# Designing a minibinder against DNA topoisomerase IV subunit A

The target is DNA topoisomerase IV subunit A from Flavobacterium.

Target sequence, possibly a single domain: MLKYLVTFFLIASSIAFSQDLDCTDFRTGEFRYTDPNLSGIIVIRTEKLQIERYEETGEEVHLYIDWISECEYTLTYKKIINPSTKRLKKNMTGKEMPVKILKIEGNVMTYFTKFEGMELTGDLQKILDN

Starting binder: NPKEKLKEILKNKEELLKILQKLAKAFFSYIYLAAISALMKIIRNPDSSIELSEDEKEDIRDFLEDVKSGKFAKFFSKEEKELLIKFIEIVIEL

Predicted structure:
């Protein structure tokens, strides 16, 4: 009796741990960073672009998004709209930033990226219609 | 003398890393990633012979201008902003 209950719980636990990560609903849409210090940024993701608008100034960074797999993509600089006083340097063109979605909890994706030895994680919350 | 100032400001190393990492997490900050990366390299290797290229220094100066102008006012506390500015000004003099 007890032996079968333990076996059943172990099997159920394994099923829960082996859930596939489904990133389909996060490939497009509108998002915000969950960090309160970043709350002024709206992230707009289309099939080919990720647009990040700083709402206070109207400045936008446009990035090409290229999906490598279900849950992995690269971001590459495209252009700035309505730049502030800073001039853009040409050598930013063509640099790729790889991003991996590590986890999805409801409408929040946790991402991982690595740049110049920095390992960075963050959370983007998808803004749901209705 | 800039290296002595660097040693002193880097008593706040962990706070400086947190400030820079916060910006780097927002892909809006993509245009500053070269400057942020260069600054982080200095924080991690303060005693090394690593010298910034003129392009890196210019990227850092552009970043400093935007920090001073208040562009990132919601990203940083007043204290974080002041610490970051002091750090960058020292780095430019290296």

All structures and outcomes described here come from computation, not from experiment.

## Helix 1 and the adjoining loop

What does K25→I do to the starting binder, whose lysine rests on target T121 and hydrogen-bonds to its backbone? Predicted binding is reduced. Isoleucine meets target L38 and keeps a backbone bond to Y111, but cannot make the bond to T121, which may explain the loss. The starting design remains the parent, the best design so far, on which each variant is built.

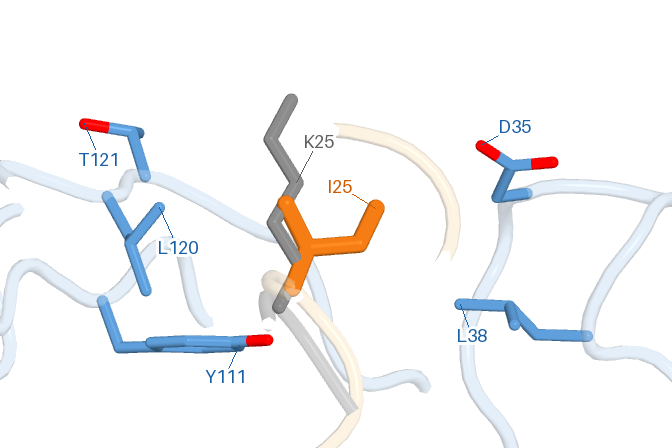
K25→I near target L38, Y111 and T121, with the old side chain gray, the new one orange and target residues blue. Throughout, dashed lines are the polar contacts of just the one model drawn; the text counts only contacts that most of the models share.

Binder K22 hydrogen-bonds to target N37, while D62 grazes target K86 and R87, and D66 grazes S84 and T85. How does K22→E + D62→L + D66→K fare? It is a much poorer predicted binder. The pose shifts, E22 and K66 find no stable partner, and L62 only brushes target K89. All three edits alter charge, so any could be responsible.

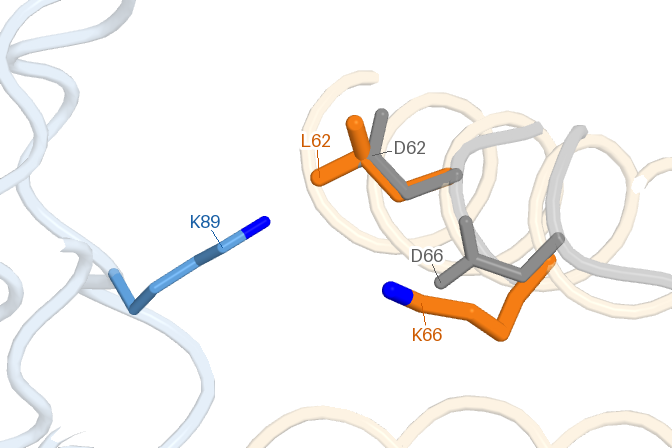
D62→L + D66→K near target K89, with the parent overlaid on the new pose.

What follows from F27→N + R44→L, given that binder F27 nestles among target L75, M97, V99, Y111 and T113, while R44 skims target E116 to M118? Predicted binding is greatly reduced, and the binder cannot be placed reliably. A small polar asparagine probably fills this largely hydrophobic pocket badly, though the other edit may contribute.

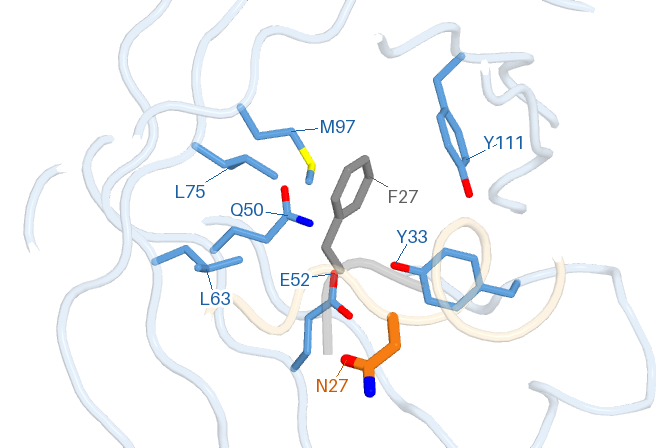
F27→N, overlaid on the parent's pose, among target Y33, L75, M97 and Y111.

Binder A26 lies on target Y33 and L38, I31 on target I80, and K74 on target E56. What happens with A26→G + I31→L + K74→S? The variant is a poorer predicted binder. In a shifted pose, L31 reaches target Y77, I80 and M92, but G26 and S74 make only glancing contact. Shortening those side chains may cost more than leucine adds.

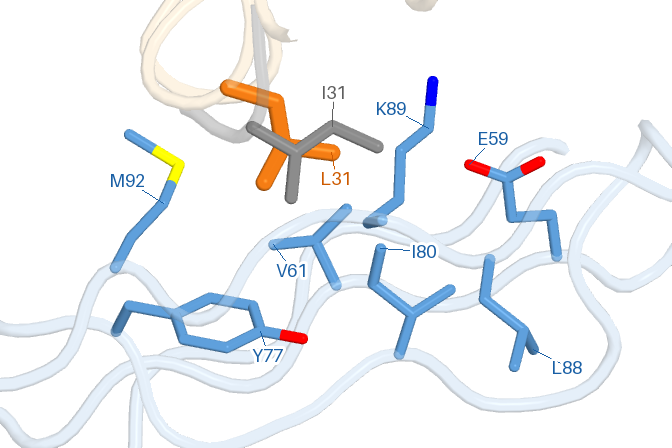
I31→L beside target Y77, I80 and M92.

What if K25→G removes the binder side chain that holds target T121? Predicted binding is reduced. Glycine keeps the backbone bond to target Y111 but, like isoleucine, lets go of T121, suggesting that this contact matters in the starting design.

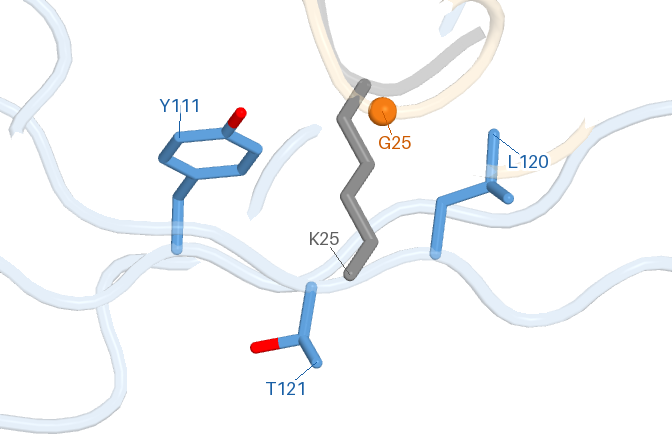
K25→G beside target Y111, L120 and T121.

How does A26→W + F28→Y compare, when binder A26 touches target Y33 and L38, and F28 sits among target I41, E52, Y54, E59 and V61? This is a poorer predicted binder. W26 adds target I41, while Y28 hydrogen-bonds to target E59 but leaves I41 and Y54. The two enlarged side chains may compete for space.

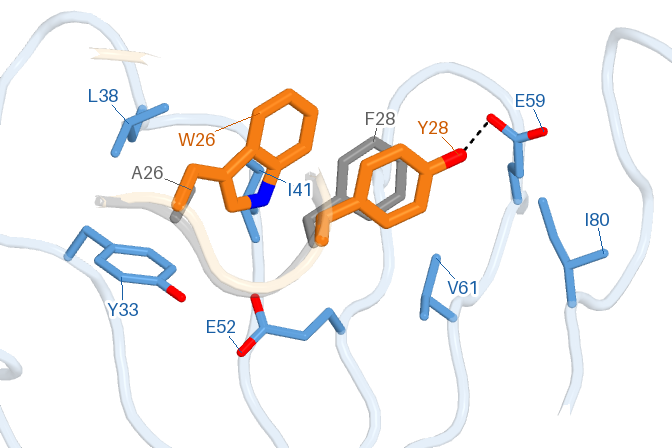
A26→W + F28→Y among target Y33, L38, I41, E52 and E59.

## Helix 2 and the neighboring contacts

Binder A34 scarcely reaches target M92, and D55 only brushes target N91. What comes of A34→Y + D55→E? Predicted binding is improved, and this variant becomes the parent. Y34 spreads over target N91, M92, K95, F115 and E116, whereas E55 stays peripheral. The ring probably helps by filling unused space, although neither edit is tested alone.

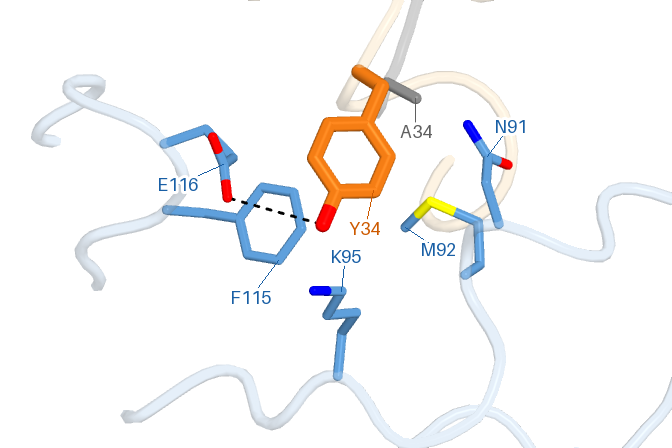
A34→Y among target N91, M92, K95, F115 and E116.

In this parent, binder K25 forms a salt bridge with target D35 and leans on L38. What does K25→I do here? Predicted binding is essentially unchanged, and the edit is not kept. I25 touches target L38 and L120 and retains the backbone bond to Y111. With no T121 bond to lose this time, nonpolar packing may roughly repay the lost salt bridge.

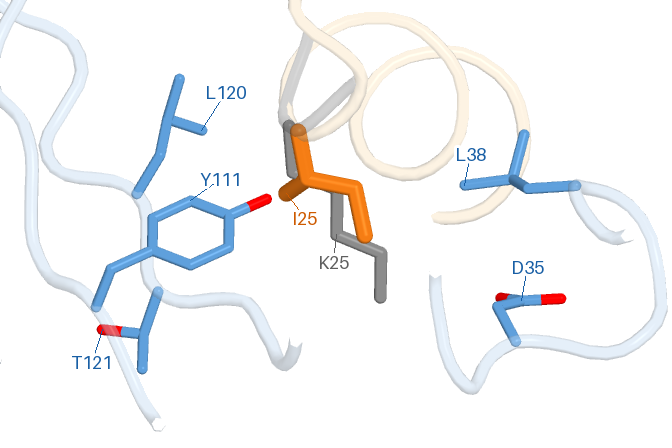
K25→I near target D35, L38, Y111 and L120.

Binder F27 fills the pocket by target V99 and T113, while S37 touches target M118 and hydrogen-bonds to the E116 backbone. What is the effect of F27→Y + S37→T? The result is a far poorer predicted binder. Y27 keeps most pocket contacts but loses target T113, and T37 drops the hydrogen bond. Either that lost bond or the cost of burying tyrosine's hydroxyl could be to blame.

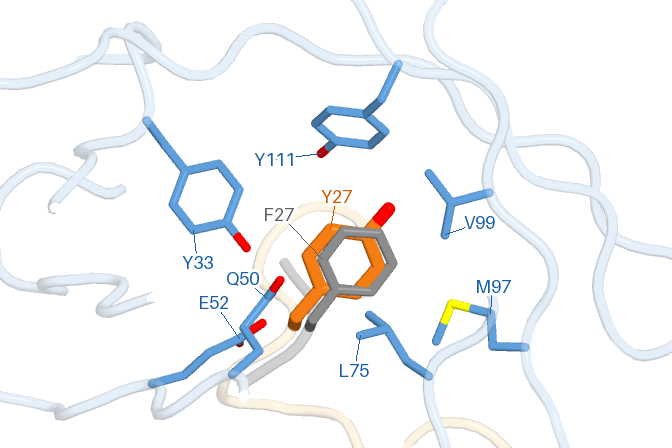
F27→Y among target Y33, E52, L75, M97, V99 and Y111.

## Around target N37, L38 and I41

Binder K22 now simply rests against target N37. Does K22→R make a difference? It gives a better predicted binder and is carried forward. Arginine touches both target N37 and L38, and binder K25 regains contact with target T121. The likely advantage is a longer reach with the same positive charge.

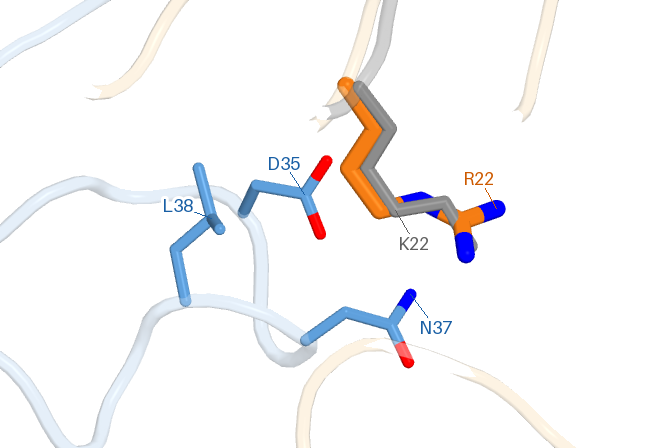
K22→R beside target D35, N37 and L38.

What happens when F28→M replaces the binder ring lying against target I41, E52, Y54, E59 and V61? Predicted binding is reduced. Methionine keeps most of these neighbors and adds target R53, but loses V61. A flexible chain probably fits this surface less snugly than a flat ring.

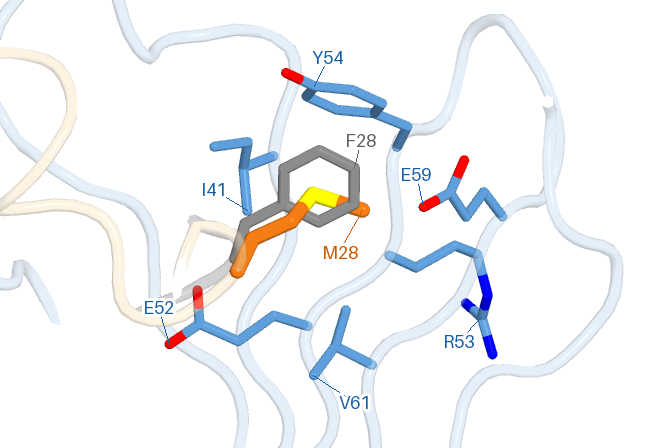
F28→M among target I41, E52, R53, Y54, E59 and V61.

Binder R22 contacts target N37 and L38, D59 has no consistent partner, and F75 covers target L38, I41 and Y54. Where does R22→M + D59→N + F75→L lead? Predicted binding is sharply reduced, and no dependable pose emerges. Changing two side chains around target L38 may undermine that patch, but the edits cannot be separated.

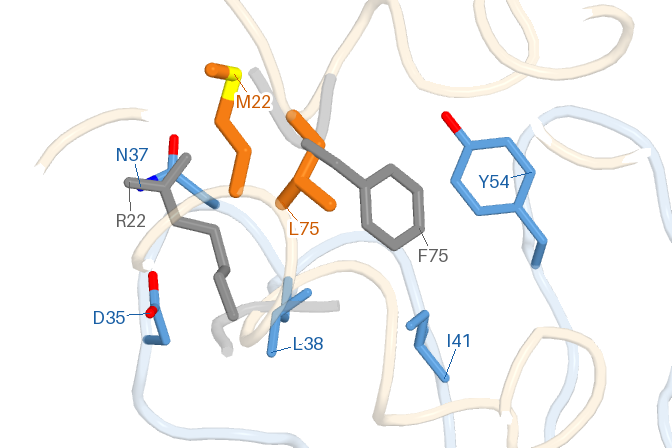
R22→M + F75→L, overlaid on the parent's pose, near target N37, L38, I41 and Y54.

What about F27→L + F75→M, which swaps the binder rings in the target's V99 pocket and on its L38 patch for other nonpolar groups? The pair makes a much poorer predicted binder. L27 has no lasting contact, and M75 merely grazes target L38. Hydrophobicity alone seems insufficient, with size and shape mattering at one or both sites.

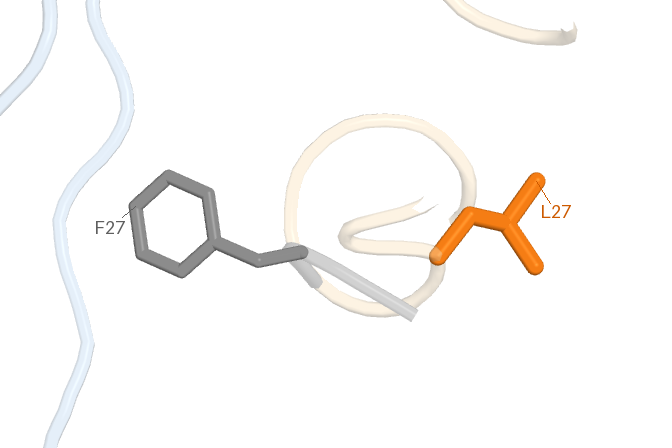
F27→L, with the parent overlaid on the new pose.

How does the binder respond to R22→Q alone, at the arginine lying on target N37 and L38? Predicted binding is greatly reduced. Glutamine hydrogen-bonds to N37 but leaves L38, and binder D62 and D66 lose their bonds to target R87. Since lysine and arginine both serve here, length and positive charge probably matter, perhaps because target D35 is nearby.

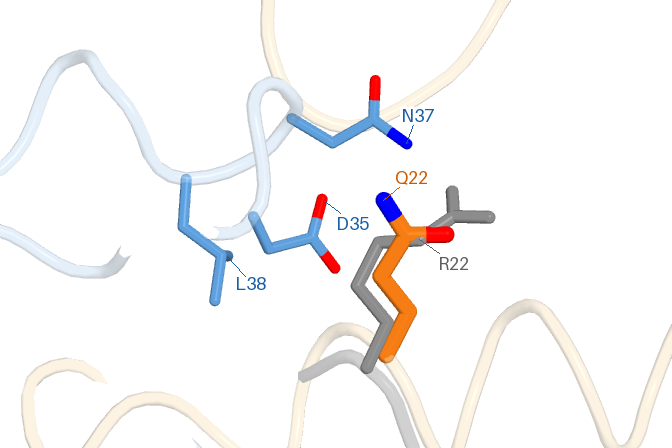
R22→Q beside target D35, N37 and L38.

## The loop and helix 2 against the target's strands

Binder K25 lies on target L120 and T121. Binder Y30 contacts target L63, Y77, M92 and M97 and bonds to the K95 backbone, while S37 bonds to the backbone of target E116. What does K25→I + Y30→F + S37→A bring? Predicted binding is improved, and all three edits enter the parent.

I25 spans target L38 and L120, F30 keeps the ring's neighbors and rests on target K95, and A37 stays against target M118. Elsewhere, binder Y34 and E55 engage target K90. The two lost hydrogen bonds may have been worth little, since hydroxyls must shed water to make them. No edit earns sole credit, and K25→I alone does not help in earlier parents.

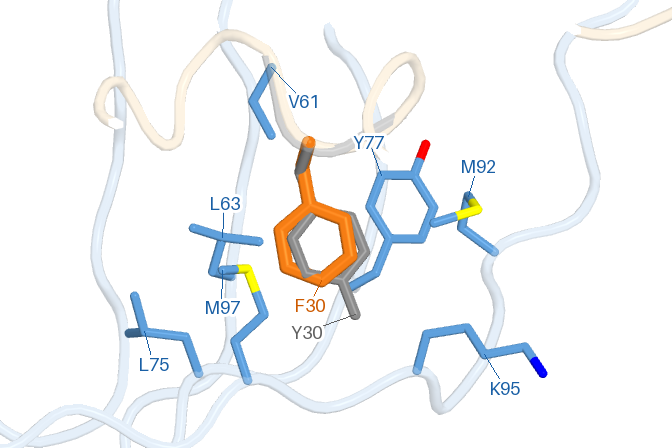
Y30→F among target L63, Y77, M92, K95 and M97.

Binder A24 touches target L120, F30 occupies the hollow by target L63, Y77 and M92, and K71 pairs with target E59. How does A24→L + F30→M + K71→H turn out? It is a far poorer predicted binder. L24 adds target M118, but M30 holds only target K95 and M97, and H71 trades the salt bridge for a hydrogen bond to target S84. The underfilled hollow and the lost charge pair are both plausible causes.

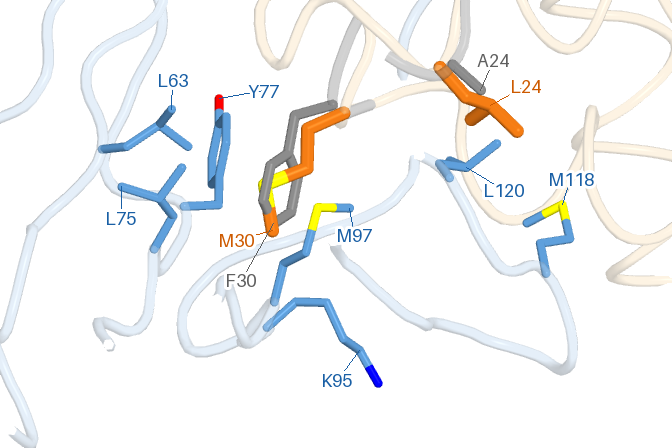
A24→L + F30→M near target L63, Y77, M97, M118 and L120.

What results from F30→E + Y34→H, with binder F30 in that same hollow and Y34 across target K90, M92, K95, F115 and E116? Predicted binding is strongly reduced. E30 only skims target Y77 and M92, and H34 hardly reaches target E116. A carboxylate probably resists burial here, while the smaller histidine may cover too little surface.

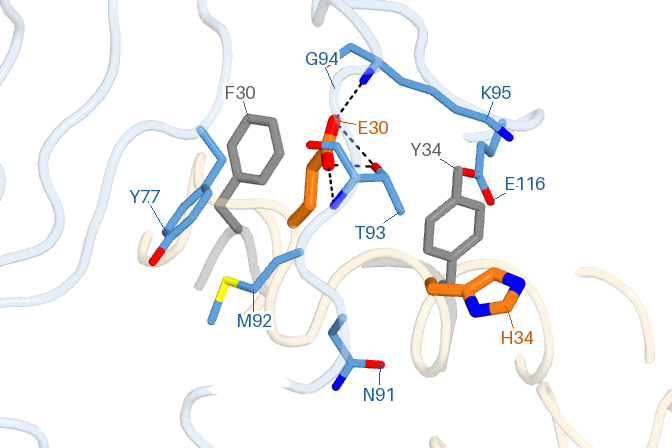
F30→E + Y34→H near target Y77, M92, K95 and E116.

Binder F28 lies among target I41, E52, Y54, E59 and V61, Y32 brushes target K89, and A37 meets target M118. What does F28→T + Y32→H + A37→G do? A much poorer predicted binder results. T28 retains only target I41 and E52, H32 has no stable contact, and G37 nearly loses M118. Diminished packing is a likely cause, and glycine may also loosen helix 2.

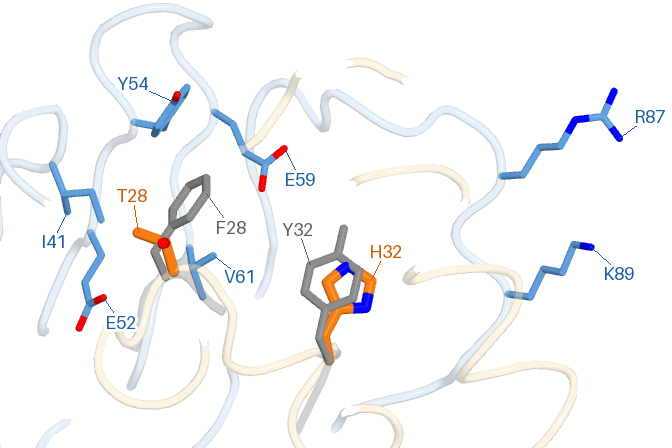
F28→T + Y32→H near target I41, E52, Y54, V61 and K89.

What if F27→R replaces the binder ring enclosed by target E52, L75, M97, V99, Y111 and T113? Predicted binding is reduced. Arginine makes backbone bonds to target Y33 and E52 and lies along E52, L63, L75 and M97, but misses V99, Y111 and T113. Its long stem and the nearby acidic E52 may partly compensate for the missing ring.

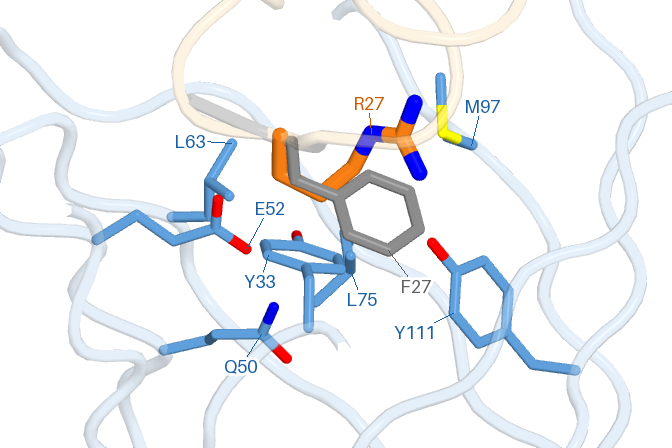
F27→R among target Y33, E52, L63, L75, M97 and Y111.

## The whole interface

The best design carries K22→R + K25→I + Y30→F + A34→Y + S37→A + D55→E. It is a far better predicted binder than the start, with a confidently modelled interface.

Its sequence: NPKEKLKEILKNKEELLKILQRLAIAFFSFIYLYAIAALMKIIRNPDSSIELSEEEKEDIRDFLEDVKSGKFAKFFSKEEKELLIKFIEIVIEL

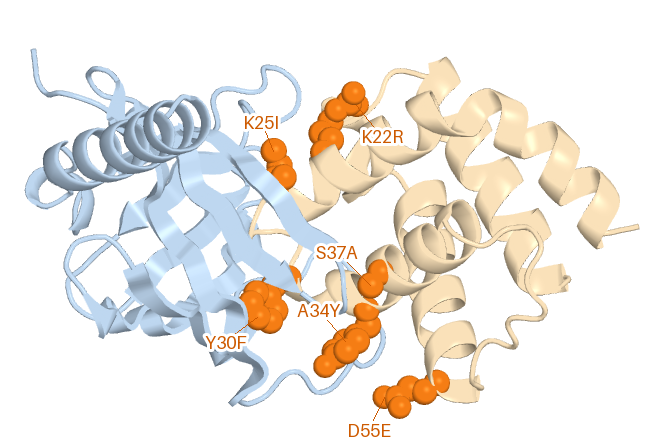
The final complex, with the target pale blue, the binder pale orange and side chains that differ from the start as orange spheres.

The predictions favor an aromatic core on the binder: F27 in the pocket of target L75, M97, V99 and Y111, F28 over target I41, Y54 and V61, F30 against target L63, Y77 and M92, and Y34 by target K95 and F115. Single edits support phenylalanine at 27 and 28. The evidence for positions 30 and 34, and for binder F75 on target L38, comes from combined edits.

Around this core, they favor a long, positive side chain at binder position 22, with arginine the best tried. Nonpolar I25 and A37 suit target L120 and M118 in combination with F30. At the rim, the model pairs the acidic residues of binder helix 3 with target R87, K89 and K90, and binder K71 and K74 with target E59 and E56, though none of these pairs is tested alone.

The predictions argue against shrinking the core rings, making them more polar or charged, crowding the loop, and removing the positive charge at 22. In these variants, a new hydrogen bond does not make up for lost aromatic packing.